Designing a minibinder against a Favolaschia claudopus bromodomain-containing protein

Target sequence: MDMGQWLFCSATILKLKKQNFAYPFLRPVDYVMLCLPQYPSIVRNPMDLSTIERKLESSNPEHLDSNPDHPRYLNVDEYIADVRLMVNNCLLFNGPENPVSGMAKRLEEAFDEEIKNIPAPGEVWRWSNCCSGSCSLTL

Starting binder, 83 residues: RDLEWKEIAAEQGIVLDDDDLDVLRLIERELASKGSEGRVAIVVTPRRVDGETRNAYYVWRDGELRFISESEDAADAEARRLN

The two are predicted to dock like this:
Amino acid sequence: MDMGQWLFCSATILKLKKQNFAYPFLRPVDYVMLCLPQYPSIVRNPMDLSTIERKLESSNPEHLDSNPDHPRYLNVDEYIADVRLMVNNCLLFNGPENPVSGMAKRLEEAFDEEIKNIPAPGEVWRWSNCCSGSCSLTL
Amino acid sequence: RDLEWKEIAAEQGIVLDDDDLDVLRLIERELASKGSEGRVAIVVTPRRVDGETRNAYYVWRDGELRFISESEDAADAEARRLN
């Protein structure tokens, strides 16, 4: 994951968190507090937007966290897979007719629209050693 | 700071929304962590404007936003002026 891709993925998560349909996904499901004792046996790999943000912070190419106990994304596909996992966990646990599953599908639709513009690996960012003549970067 | 960024954008006819401000905050944070003193940076991001996607070019000096344009040529010219 390069700096331009990292910037894009990070900004996308911030944008998703602002959506009216995002609030059930902002934090890990607290199945103890919600009295959902079957949740961990049904949802084997929980995921939420705050966990995705933390993994993105560990994936910053300028500040890579090499601690094996701190998960990070190697590439954009792993980041996308976690967003899909979050949505699919909700559909699996709650079923397609639950209103919260409708919110998960809305979140996934918004995410799919955003990632249409995901940058290819490359330069998004250049420094001032004064490239006269059009060193430009795409996000 | 948000008002200052909105004023800079307005000079080029650009209206920044909350998503644009989040992008600018991320860039600002990364420039601070890299020790950006005395350097000019150009960062390119896509924006949605009226259902279309257009590139925005953000020109930074010393970790401060100096110029925003949808024109790469305008951004390059401003970066040269700041060097």

The binder's second helix lies against a helical surface of the target that includes L7, L14 and K18, while its first strand pairs with the target strand around W125, R126 and W127. All structures and outcomes here come from computed predictions of the interface, not from measurements. Each round makes replacements in the binder's parent sequence, the best design so far, and is compared with it.

1. Problem: True or false: V43->W with P46->F would cost the binder some predicted binding. Solution: True, so the parent sequence stays. In the first strand, W43 reaches target M3 and L7 as well as W125, but binder I27 and L31 lose W125, suggesting crowding. F46 keeps target N117 but loses proline's contact with F8.

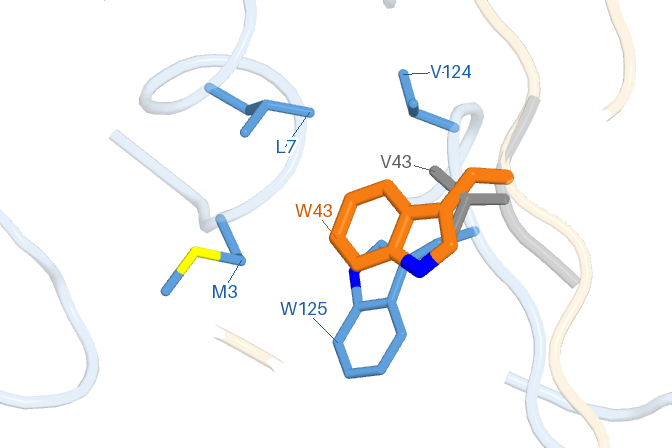
V43->W with target M3, L7, V124 and W125; close-ups show old side chains gray, new ones orange and target residues blue. In every panel, a dashed line is a polar contact in that particular model; the discussion ignores those that don't recur across predictions.

2. Problem: Would you expect V40->A with E72->Y to loosen the modelled hold? Solution: Yes, greatly, and the pair is dropped. V40 packs against target S128 and shares a backbone hydrogen bond with it, while third-helix E72 has no stable contact. The variant cannot be placed reliably, leaving the cause uncertain.

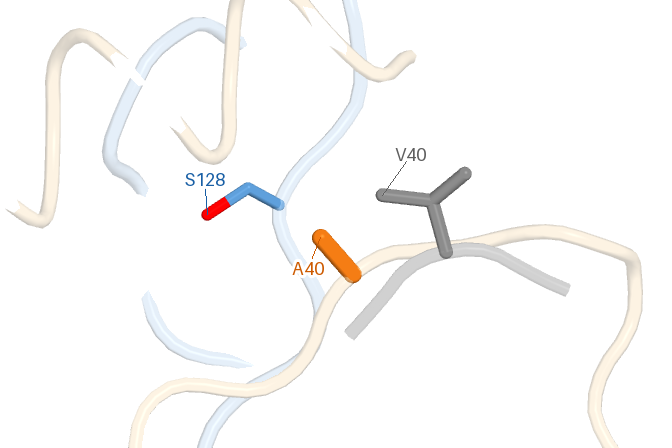
V40->A with target S128.

3. Problem: Should I expect R80->F to boost computed binding? Solution: No, expect little change; R80 stays. This third-helix arginine only grazes target S132. Phenylalanine rests against C131, and binder N83 gains a hydrogen bond to the target S128 backbone, but these additions apparently matter little.

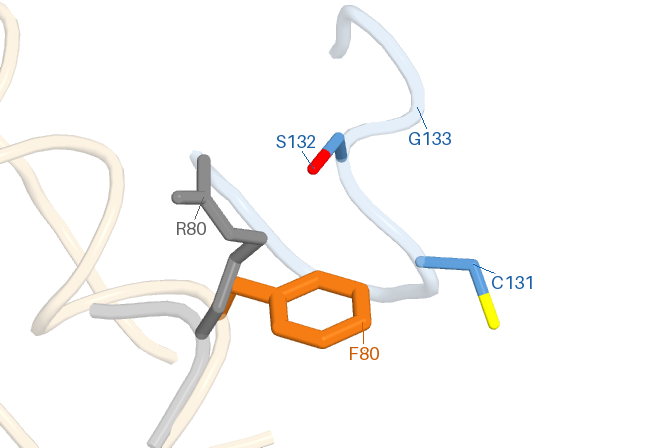
R80->F with target C131, S132 and G133.

4. Problem: True or false: D22->Q with L31->V would reduce predicted binding. Solution: True, sharply, and neither is kept. In the second helix, D22 touches target L14 and forms a salt bridge with K18, while L31 lies against W125 and W127. Losing the charge or shortening the leucine could be responsible, but the variant has no trustworthy pose to inspect.

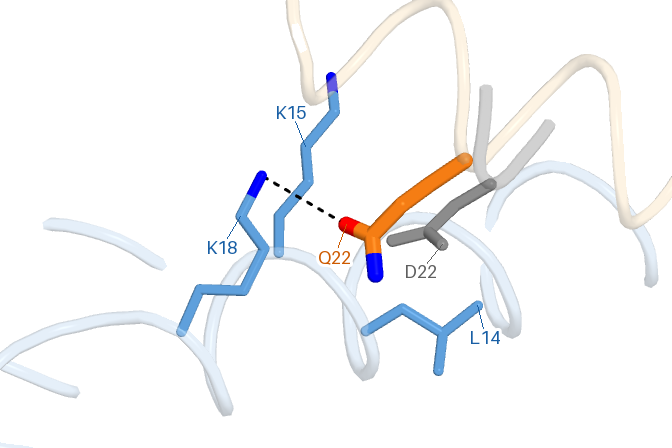
D22->Q with target L14, K15 and K18.

5. Problem: Would you expect K34->A with V44->R to loosen the modelled hold? Solution: No, it tightens, giving a new parent sequence. Second-helix position 34 gives up its salt bridge to target E62. On the strand, R44 preserves the backbone pairing with target V124 and adds packing, a salt bridge and a hydrogen bond at E123. Arginine plausibly suits this acidic neighbor, although neither replacement is tested alone.

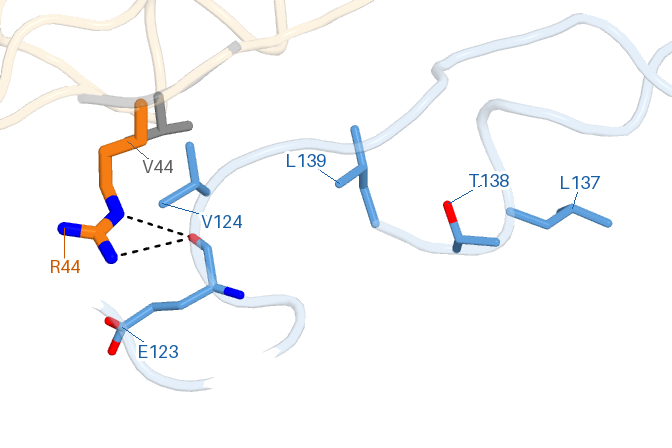
V44->R with target E123, V124, L137, T138 and L139.

6. Problem: Should I expect A41->F with N83->Q to boost computed binding? Solution: No, it stays about level, and the parent sequence stands. F41 keeps target W127 and adds L137 and L139, but binder E30, L31 and S36 each lose a tryptophan contact. Terminal Q83 loses asparagine's hydrogen bond to target S128. Gains and losses may cancel.

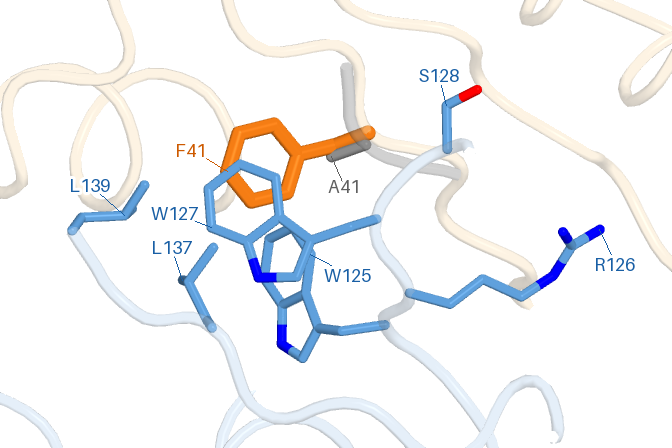
A41->F with target W125, R126, W127, S128, L137 and L139.

7. Problem: True or false: D18->A with A79->S would cost some predicted binding. Solution: False; it is roughly retained, though neither is adopted. Second-helix position 18 bonds to target K18 through backbone atoms, so alanine can do the same. In the third helix, S79 turns a faint contact with target S128 into a hydrogen bond, without evident benefit.

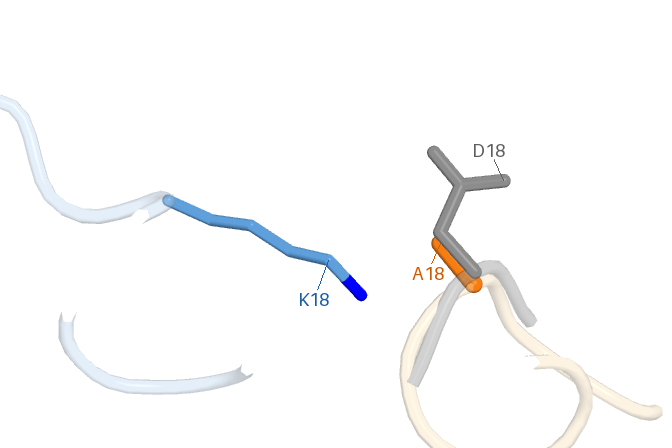
D18->A with target K18.

8. Problem: Would you expect D22->Y with R39->W to loosen the modelled hold? Solution: Yes, severely, so both are discarded. Tyrosine removes the charge that pairs with target K18, and tryptophan replaces a loop arginine lying against target W127. The prediction settles on no dependable arrangement, so neither can be singled out.

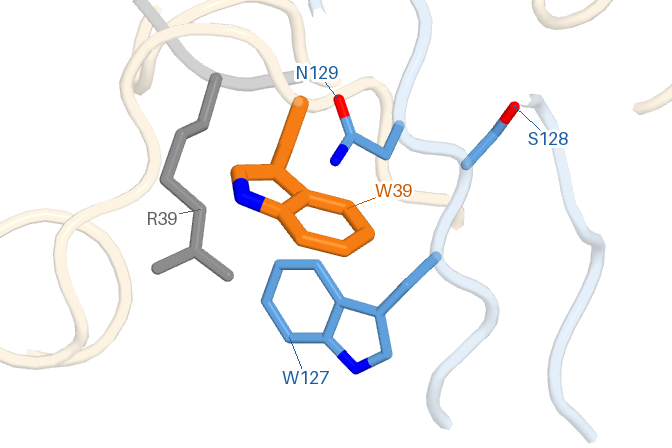
R39->W with target W127, S128 and N129.

9. Problem: Should I expect V40->N with R80->N to boost computed binding? Solution: No, expect a decline; the parent sequence stays. N40 keeps the backbone bond to target S128 but loses valine's packing there. Position 80 makes no lasting contact either way, so the loss of valine, which also favors strands, is the likelier cause.

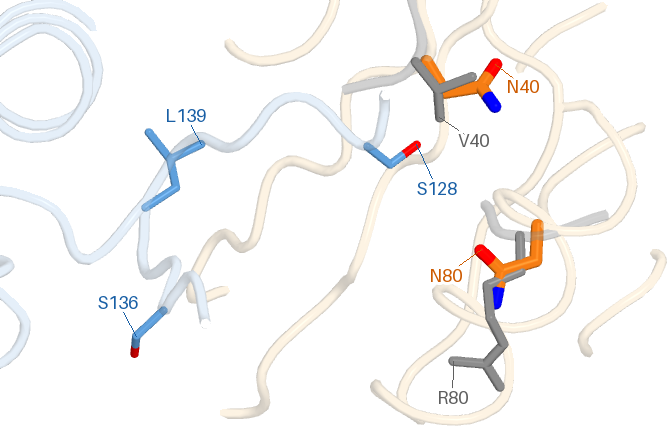
V40->N and R80->N with target S128, S136 and L139.

10. Problem: True or false: L31->F with R44->Y would weaken predicted binding. Solution: True, and the pair is rejected. F31 still meets target W125 and W127, though binder S36 loses W127. Y44 pairs with and leans on target V124 but forfeits every E123 contact, consistent with a preference for positive charge here.

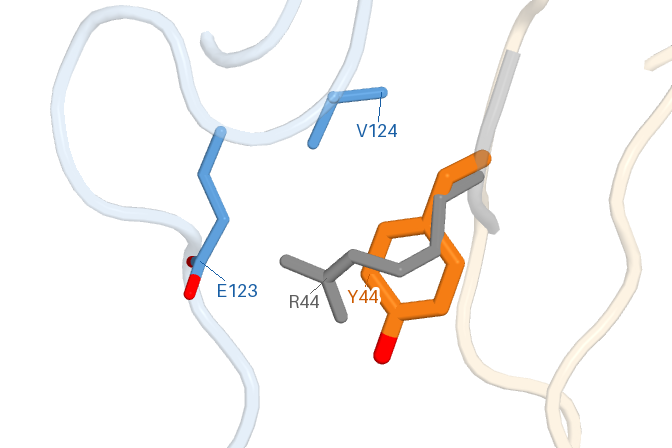
R44->Y with target E123 and V124.

11. Problem: Would you expect E30->I to loosen the modelled hold? Solution: No, it tightens, and I30 joins the parent sequence. This second-helix position loses a hydrogen bond to target N60 but stays against M3, W6 and W125. Among nearby shifts, binder L26 gains target W6 and binder A41 gains W125. Isoleucine probably suits this hydrophobic patch better than a charge that is costly to bury.

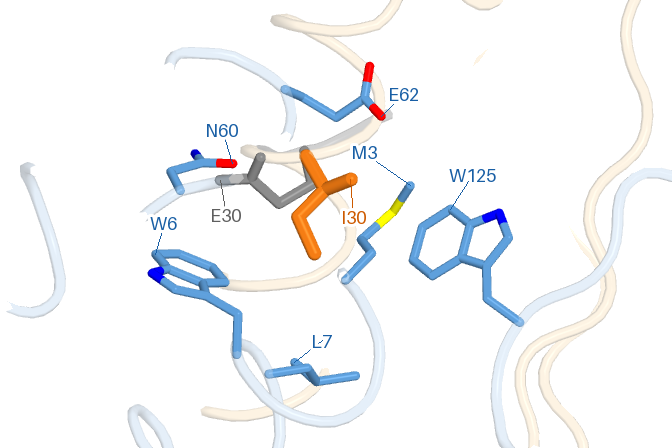
E30->I with target M3, W6, L7, N60, E62 and W125.

12. Problem: Should I expect V43->A to boost computed binding? Solution: No, expect a decline, so valine stays. Alanine still touches target W125, and binder R44 gains contact with V124. The contacts alone do not explain the drop, but a lone methyl group may fill the space poorly.

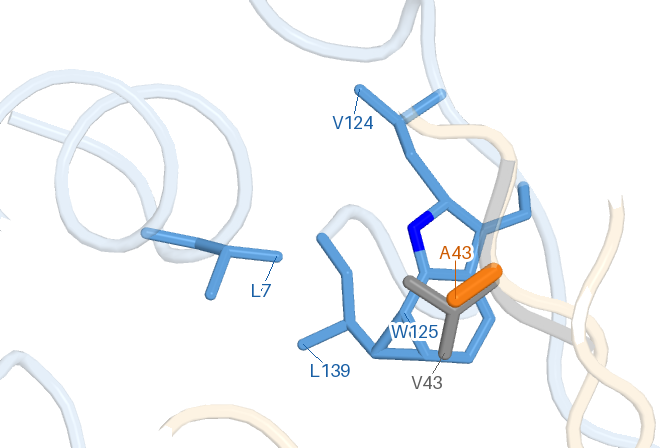
V43->A with target L7, V124, W125 and L139.

13. Problem: True or false: S33->E with T45->Y would cost some predicted binding. Solution: False; binding is gained, and both enter the parent sequence. In the second helix, E33 trades serine's contact with target E62 for a hydrogen bond to N60 and packing on H63. On the strand, T45 merely brushes target L7, whereas Y45 lies against L7 and F8. Binder R48 and T53 also add contacts with target E113 and N117, respectively. Either longer side chain may contribute.

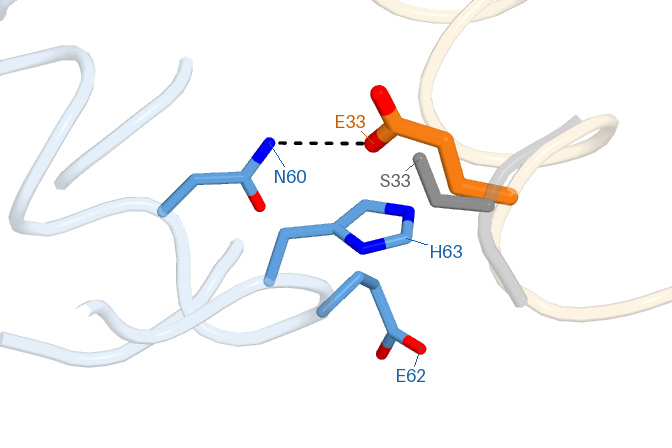
S33->E with target N60, E62 and H63.

14. Problem: Would you expect L26->H with R29->E to loosen the modelled hold? Solution: Yes, greatly, and neither is kept. In the second helix, H26 retains target L7 and gains L14 but loses W6, S10 and A11. E29 loses arginine's salt bridge to target E57, and binder D18 loses its bond to target K18. A polar ring on a largely nonpolar surface and an acid near another acid could both hurt.

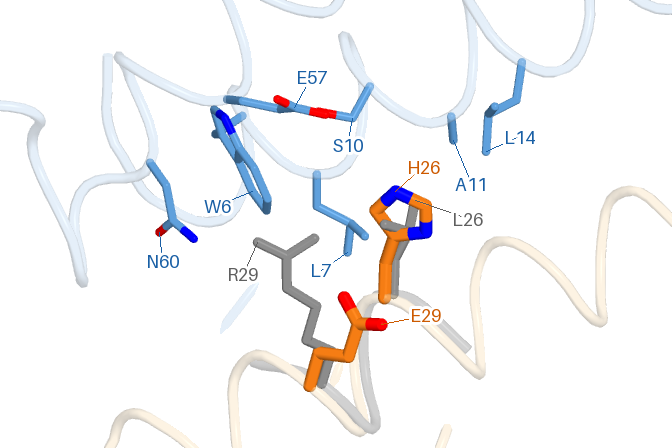
L26->H and R29->E with target W6, L7, S10, A11, L14, E57 and N60.

15. Problem: Should I expect V43->I to boost computed binding? Solution: No, expect about the same, and valine remains. Both side chains rest on target W125. Alongside the alanine and tryptophan results, this suggests room for a medium-sized, branched hydrophobic residue.

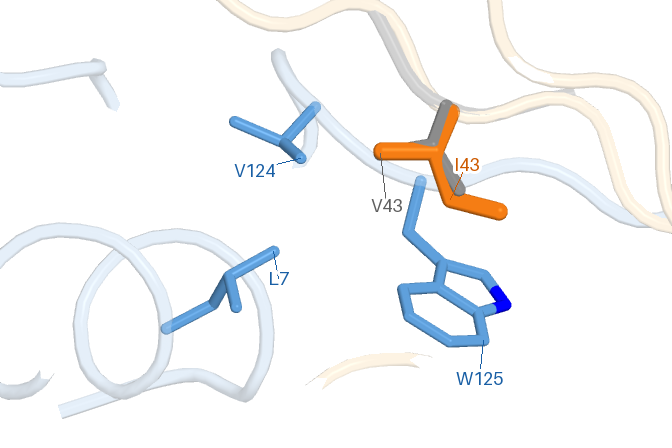
V43->I with target L7, V124 and W125.

16. Problem: True or false: D76->G would reduce predicted binding. Solution: False; it holds about steady, and D76 stays. Glycine removes the third helix's salt bridge from this position to target R126, and binder A41 loses target W125. That charge pair appears dispensable.

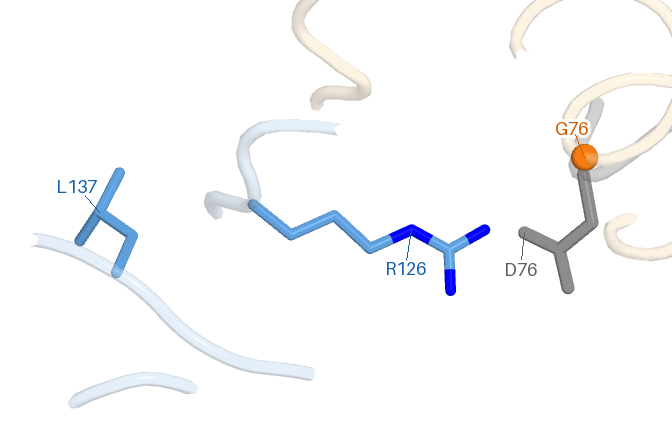
D76->G with target R126 and L137.

17. Problem: Would you expect D22->A with R29->K to loosen the modelled hold? Solution: Yes, by a wide margin, so the parent sequence stands. K29 preserves the salt bridge to target E57, but A22 loses both L14 and K18, and binder D18 also lets go of target K18. Every variant lacking D22 fares much worse, which implicates the aspartate, although each carries a second replacement.

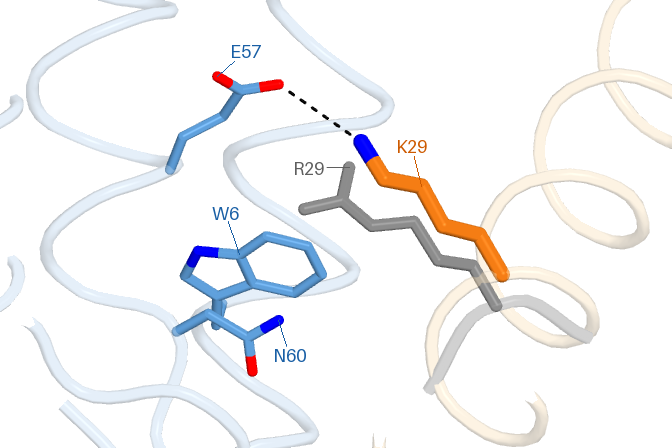
R29->K with target W6, E57 and N60.

The best design comes from round 13 and carries E30->I, S33->E, K34->A, V44->R and T45->Y. Its predicted binding is far better than the starting binder's, and its interface is modelled with confidence.

Final binder: RDLEWKEIAAEQGIVLDDDDLDVLRLIERILAEAGSEGRVAIVRYPRRVDGETRNAYYVWRDGELRFISESEDAADAEARRLN

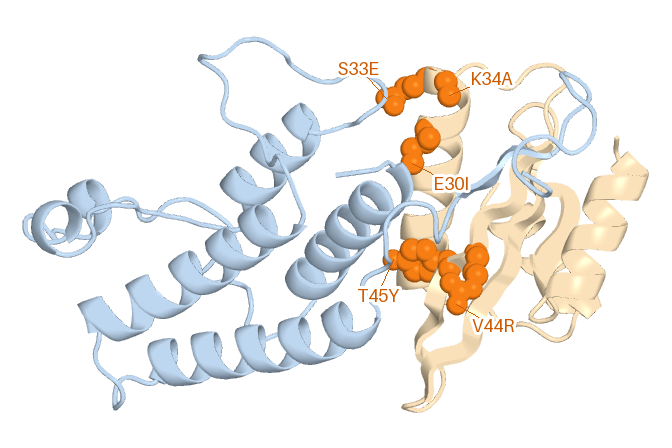
The whole final complex, with the target pale blue, the binder pale orange and side chains that differ from the start as orange spheres.

The predictions favor a hydrophobic center, with binder L26, I27, I30, L31 and valine or isoleucine at 43 covering the patch around target M3, W6, L7 and W125. Binder positions 40, 42 and 44 pair with the target strand through their backbones, and valine appears to suit 40. Around this center, the favored design has D22 facing target K18, a positive residue at 29 facing E57, and R44 facing E123. It also has E33 reaching target N60 and H63 and Y45 covering L7 and F8, which are supported only as a pair.

The predictions argue against a charge at binder position 30 or alanine at 43. Less certainly, because the replacements come in pairs, they disfavor removing D22, placing histidine at 26 or an acid at 29, and putting tryptophan at 43. The replacements tried at binder positions 18, 41, 76, 79 and 83, and phenylalanine at 80, make little computed difference, even where they add contacts.